A lysine near the start of a short helical stretch is the most distinctive residue of the site considered here, on a Paenibacillus protein annotated as containing an LpdD-like chaperone-like domain. Around it lie nonpolar side chains and a number of acidic ones. The binder is an antibody Fv. Structures and changes in binding are all computed, and none has been measured.

The target sequence is: MSSWKVPEQAIQCRVTAIGRDWLIVLTGGDKESDHHIGAISTIYRDLETEEPQVMTQSIPGHKEHLLTEDMAQEAAQVLNGNITIIAGVHFDHLKKEQIAEVVDASWQVFRSTLYKHLNHN

The starting design is: VH: QVQLVQSGAEVKKPGSSVKVSCKASGDISSTFAVSWVRQAPGQGLEWMGGILPYNDKTNYAPKFQDTVTITADKSTNTVYMEMRSLRSEDTAVYYCASLYFSLESDEAYEPWGQGTLVTVSS VL: QSALTQPASVSGSPGQSITISCTGTSSDVGNLSFLSWYQQHPGKAPKLMIFDVSDRPSGVSNRFSGSKSGNTASLTISGLQVEDEADYYCSSYKLSSYASVFGGGTKLTVL

Numbering is sequential along each chain. Binder residues carry the prefix VH or VL, and unprefixed residues belong to the target. In the starting model, the lysine, Lys63, forms salt bridges with VL Asp52 and VL Asp55, while CDR-H3 hydrogen bonds to its backbone. CDR-H1 and CDR-H2 lie along the helix that runs through Ala100 and Asp104, and CDR-L3 reaches Asp70 and Trp107. The starting design is the initial running best.

The first variant carries VH S30D, at a CDR-H1 serine that rests against Lys96. It is predicted to be a weaker binder than the running best and is set aside. Although an aspartate might be expected to pair with the lysine, the model places it near Glu97, and the Lys96 contact is lost. Repulsion between the carboxylates is the likely cost.

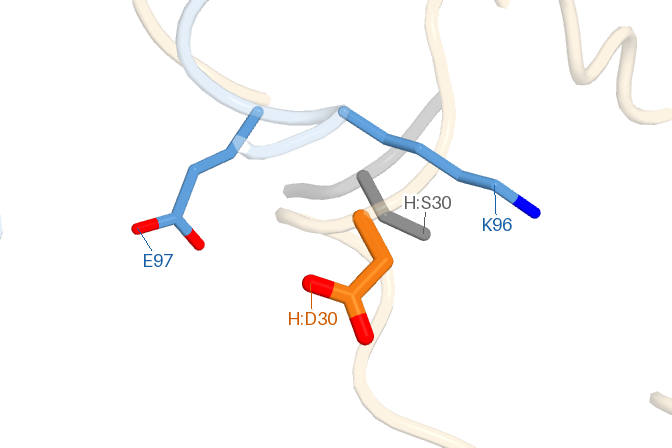
VH S30D beside target Lys96 and Glu97, with the old side chain in gray, the new one in orange and target residues in blue. These views use one predicted model apiece and draw its polar contacts as dashes; a bond that most other predictions lack is treated as absent in the text.

VL L95M replaces a CDR-L3 leucine that lies against Leu66 and Val103 and hydrogen bonds through its backbone to Asp70 and Trp107. In the model, this variant engages the target far less strongly than the running best does. Methionine keeps the nonpolar contacts and the bond to Asp70, but the bond to Trp107 disappears, and VL Val29 loses its packing with Gln53 and Gln73. A flexible, unbranched chain may seat the loop less firmly, although these modest changes do not fully explain so large a drop.

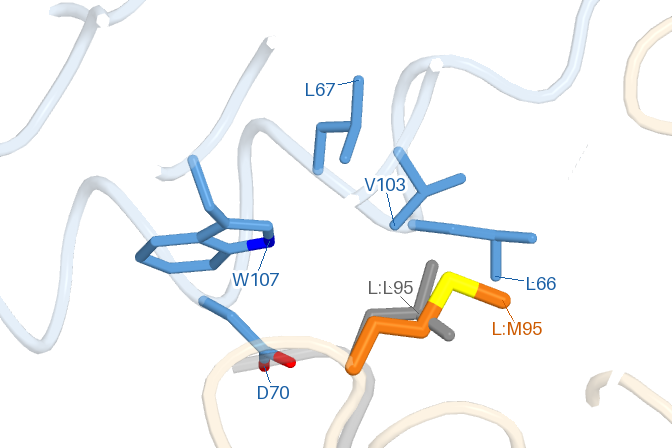
VL L95M with target Leu66, Leu67, Asp70, Val103 and Trp107.

The next variant joins VH S29V/S30L to VL D55Y. VH Ser29 only grazes Glu97, VH Ser30 meets Lys96, and VL Asp55 pairs with Lys63. Here the mutations sharply lower predicted binding, and the complex cannot be modelled reliably. Removing a salt bridge and setting nonpolar groups beside charged residues are both plausible penalties, but their effects cannot be separated.

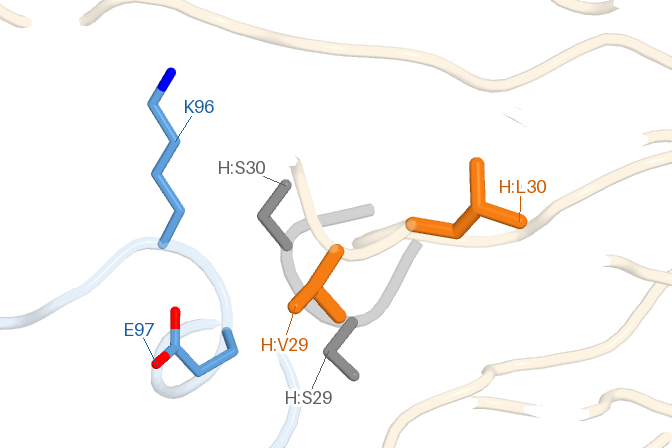
VH S29V/S30L near target Lys96 and Glu97.

VH L103Y alters a CDR-H3 leucine that contacts Lys63 and Val103 and shares a backbone hydrogen bond with the lysine. Predicted affinity is severely compromised, and no dependable binding mode emerges. The surroundings, which include Val89, Ile99 and Val102, are largely nonpolar, so the tyrosine hydroxyl may be buried without a partner or may simply lack room.

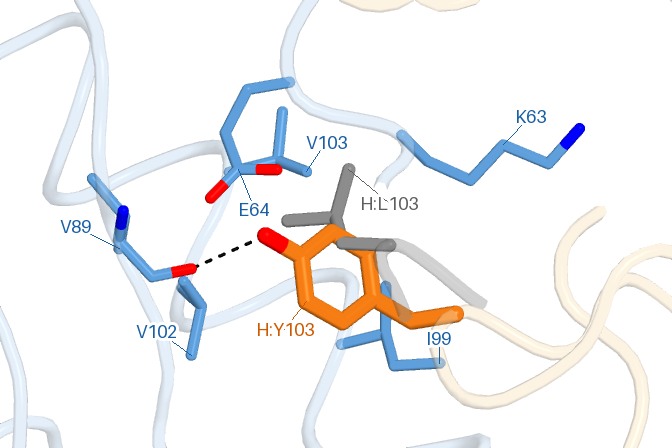
VH L103Y among target Lys63, Glu64, Val89, Ile99, Val102 and Val103.

VH V34I/L103F/S105D changes the same leucine, together with VH Val34, which has no stable target contact, and VH Ser105, whose backbone bonds to that of Gly61. Computed binding after these mutations is stronger, and the variant becomes the running best. VH Phe103 retains the backbone bond to Lys63 and packs among Leu67, Val89, Ile99, Val102 and Val103. Neither of the other new residues touches the target consistently in this model. Fuller occupation of a hydrophobic pocket is the most plausible explanation, though the mutation is not tested alone. The contrast with tyrosine suggests that the pocket accepts a ring but not its hydroxyl.

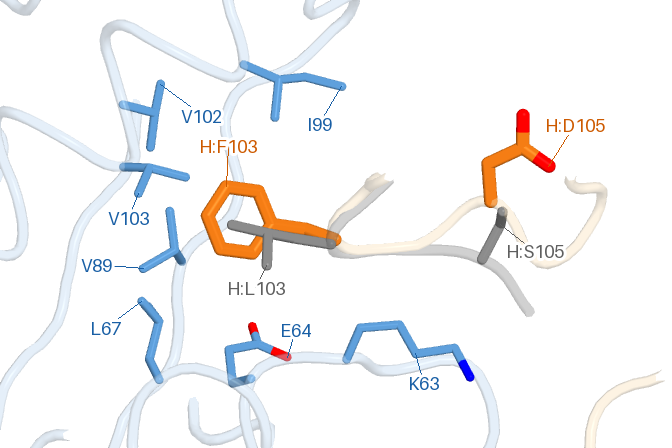
VH L103F/S105D with target Lys63, Glu64, Leu67, Val89, Ile99, Val102 and Val103.

VH F103Y is then combined with VL S26K/L95A. The phenylalanine occupies the pocket just described, VL Ser26 brushes Glu51 and Pro52, and VL Leu95 covers Leu66 and Val103. With these mutations present, the binder's hold on the target is expected to loosen greatly, and its placement becomes uncertain. The result agrees with the earlier tyrosine variant, but alanine also removes most of a packing side chain, so no single mutation can be blamed.

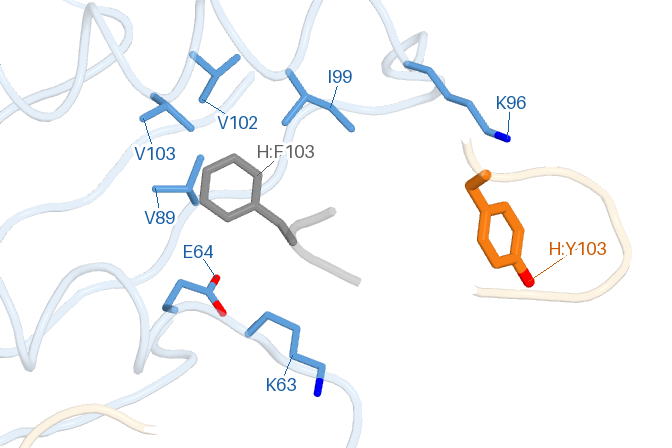
VH F103Y with target Lys63, Glu64, Val89, Lys96, Ile99, Val102 and Val103.

VH F32N exchanges a CDR-H1 ring that lies across Ile99, Ala100 and Val103 for a small amide. This variant is predicted to be a far weaker binder than the running best, with no trustworthy arrangement on the target. Asparagine presumably covers little of this nonpolar helix face and finds nothing there to replace its hydrogen bonds with water.

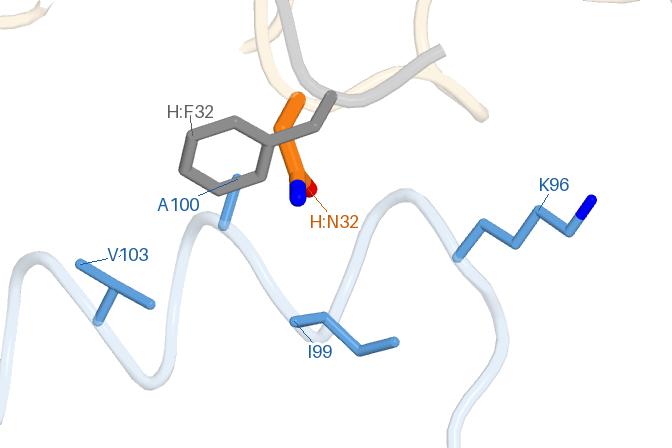
VH F32N beside target Lys96, Ile99, Ala100 and Val103.

VL N31T changes a CDR-L1 asparagine that makes no persistent contact with the target. The variant is modelled to engage the target about as strongly as the running best, which stays unchanged. Threonine is likewise out of contact, consistent with a position that contributes little directly.

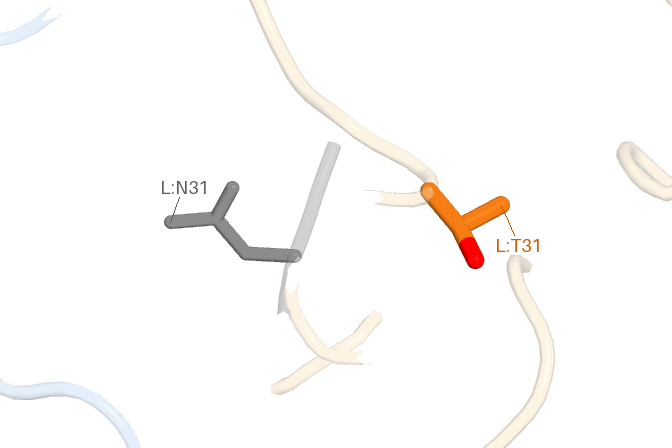
VL N31T, with no target residue near enough to be drawn.

VH F101E replaces a CDR-H3 phenylalanine that contacts Leu66, Ile99 and Val103. Here the mutation greatly lowers computed binding and leaves no credible model of the complex. Although Lys63 is nearby, any attraction to it is probably outweighed by losing the ring and placing a charge against hydrocarbon.

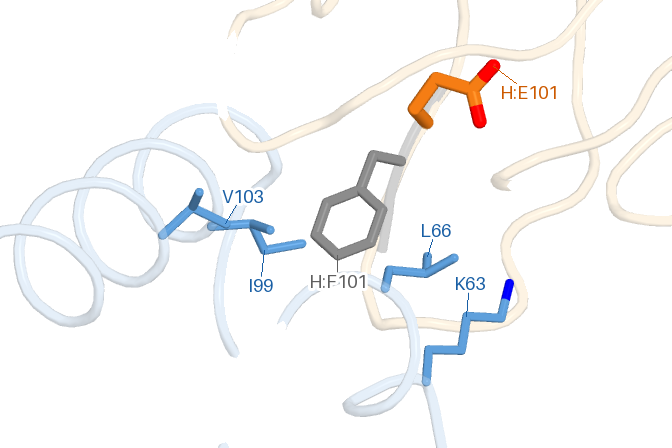
VH F101E with target Lys63, Leu66, Ile99 and Val103.

Another variant pairs VH E107D with VL N31T/K94R. VH Glu107 and VL Asn31 have no lasting target contacts, and VL Lys94 only just reaches Asp70. Predicted affinity is improved, and all three mutations pass into the running best. VL Arg94 packs against Asp70 and forms a salt bridge with it, while VL Ser96 gains a hydrogen bond to Asp70 and the VL Val29 backbone gains one to Gln73. The longer reach and broad guanidinium group of arginine probably help. VL N31T was neutral alone, but an indirect contribution from VH E107D cannot be excluded.

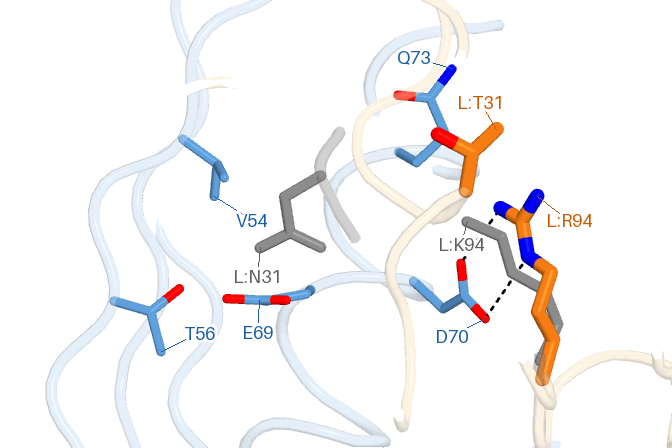
VL N31T/K94R with target Val54, Thr56, Glu69, Asp70 and Gln73.

VH Y54H shortens a CDR-H2 tyrosine that touches Ser2, Glu97 and Glu101 and hydrogen bonds to the backbone of Trp4. Predicted binding after this mutation is weaker, so the tyrosine stays. Histidine keeps the Glu101 contact and bonds to the Glu97 backbone, but no longer reaches the target's N-terminus. Across the interface, CDR-L3 loses hydrogen bonds to Arg111 and Asp104. The larger ring seems better suited to spanning the gap between the helix and the N-terminal segment.

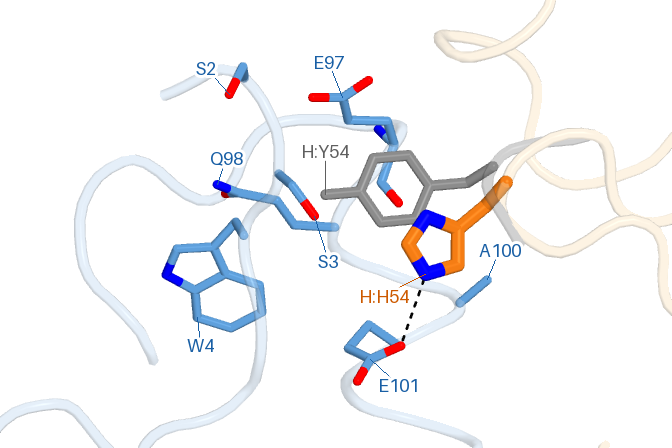
VH Y54H with target Ser2, Ser3, Trp4, Glu97, Gln98, Ala100 and Glu101.

VH N55L replaces the adjacent asparagine, which hydrogen bonds to Glu101 and Asp104. With leucine present, the binder's hold is expected to tighten, and this variant becomes the running best. VH Leu55 packs against Ala100, Glu101 and Asp104, although VL Tyr98 loses a bond to the Asp104 backbone. Exposed hydrogen bonds often gain little over those made with water, so covering the alanine and the carbon portions of the acidic side chains may be worth more.

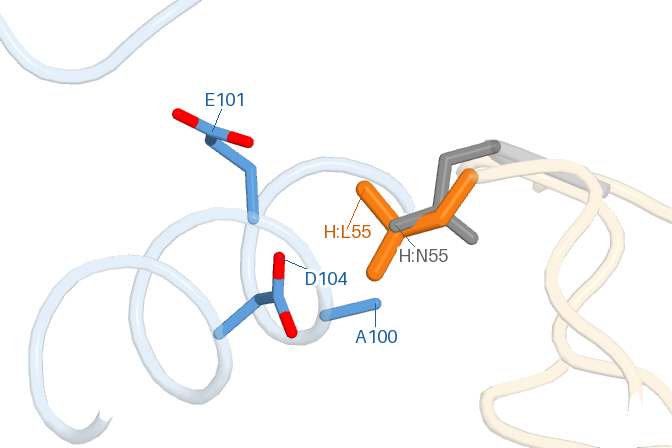
VH N55L against target Ala100, Glu101 and Asp104.

VL D55R/R94Y/L95F alters the aspartate paired with Lys63, the arginine paired with Asp70, and the leucine over Leu66 and Val103. The variant is predicted to be a weaker binder than the running best and is not kept. VL Phe95 preserves the leucine's contacts, but VL Arg55 merely skims Lys63 and His65, and VL Tyr94 scarcely reaches Asp70. The lost salt bridges offer the simplest explanation, while the effect of the phenylalanine remains unresolved.

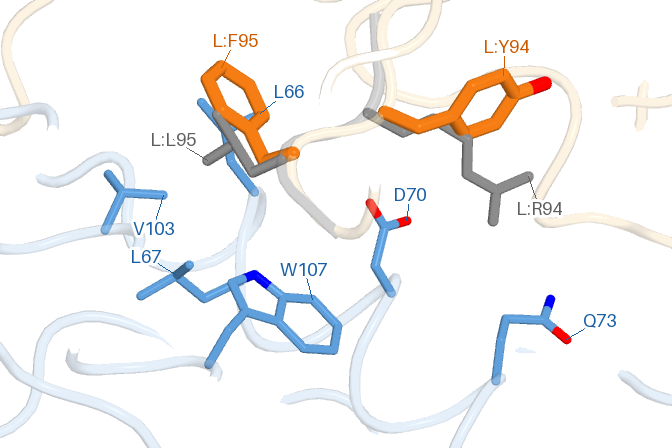
VL R94Y/L95F with target Leu66, Leu67, Asp70, Gln73, Val103 and Trp107.

VH L55S/F103L, together with VL F34D, changes the leucine over Ala100, the phenylalanine in the pocket, and a CDR-L1 ring that rests on Leu66. In the model, this variant engages the target far less strongly than the running best does. VH Ser55 falls out of contact, VH Leu103 keeps its backbone bond but packs only against Leu67, and VL Asp34 sets a charge against Leu66. Each change plausibly erodes nonpolar packing, though their shares are unknown.

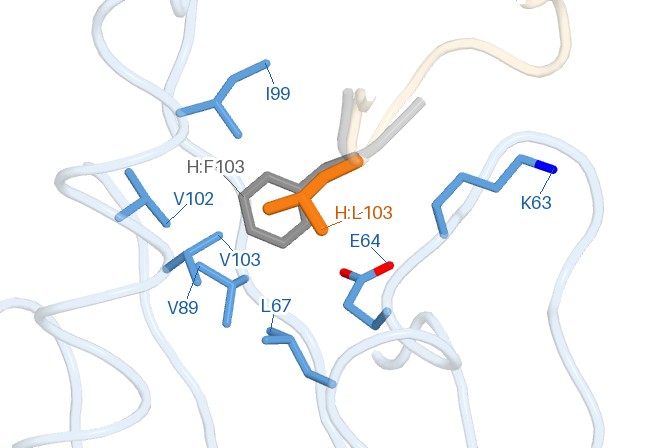
VH F103L with target Lys63, Glu64, Leu67, Val89, Ile99, Val102 and Val103.

The best design overall is therefore the one obtained with VH N55L. It carries VH V34I/N55L/L103F/S105D/E107D and VL N31T/K94R, and it is predicted to bind far more strongly than the starting design. Its interface is modelled with confidence, and VH Asp105 now contacts Gly61 and forms a salt bridge with Lys63.

Its sequence is: VH: QVQLVQSGAEVKKPGSSVKVSCKASGDISSTFAISWVRQAPGQGLEWMGGILPYLDKTNYAPKFQDTVTITADKSTNTVYMEMRSLRSEDTAVYYCASLYFSFEDDDAYEPWGQGTLVTVSS VL: QSALTQPASVSGSPGQSITISCTGTSSDVGTLSFLSWYQQHPGKAPKLMIFDVSDRPSGVSNRFSGSKSGNTASLTISGLQVEDEADYYCSSYRLSSYASVFGGGTKLTVL

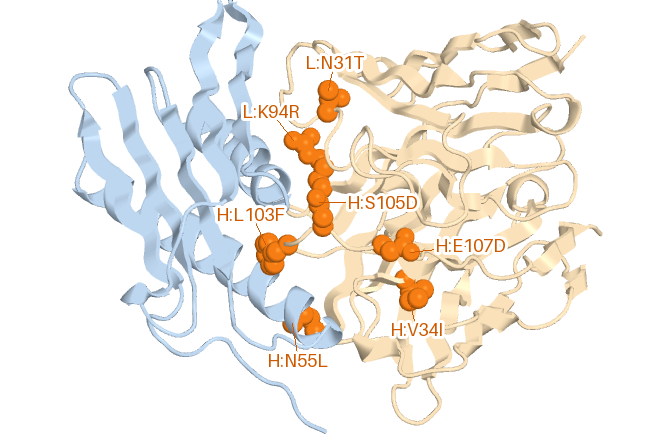
The final complex, with the target in pale blue, the binder in pale orange and the side chains that differ from the start as orange spheres.

Taken together, the predictions favor a hydrophobic center flanked by complementary charges. Phenylalanine at VH 103 suits the pocket lined by Leu67, Val89, Ile99 and Val102, while phenylalanines at VH 32 and VH 101 and leucine at VL 95 cover the surface around Val103. Along the same helix, tyrosine is preferred to histidine at VH 54, and leucine to asparagine at VH 55. At the margins, the best-performing designs face Lys63 with aspartates and Asp70 with arginine at VL 94, although these pairings are never isolated. The predictions disfavor a hydroxyl in the pocket, polar or charged replacements for the central rings, methionine at VL 95, and an added carboxylate at VH 30 beside Glu97.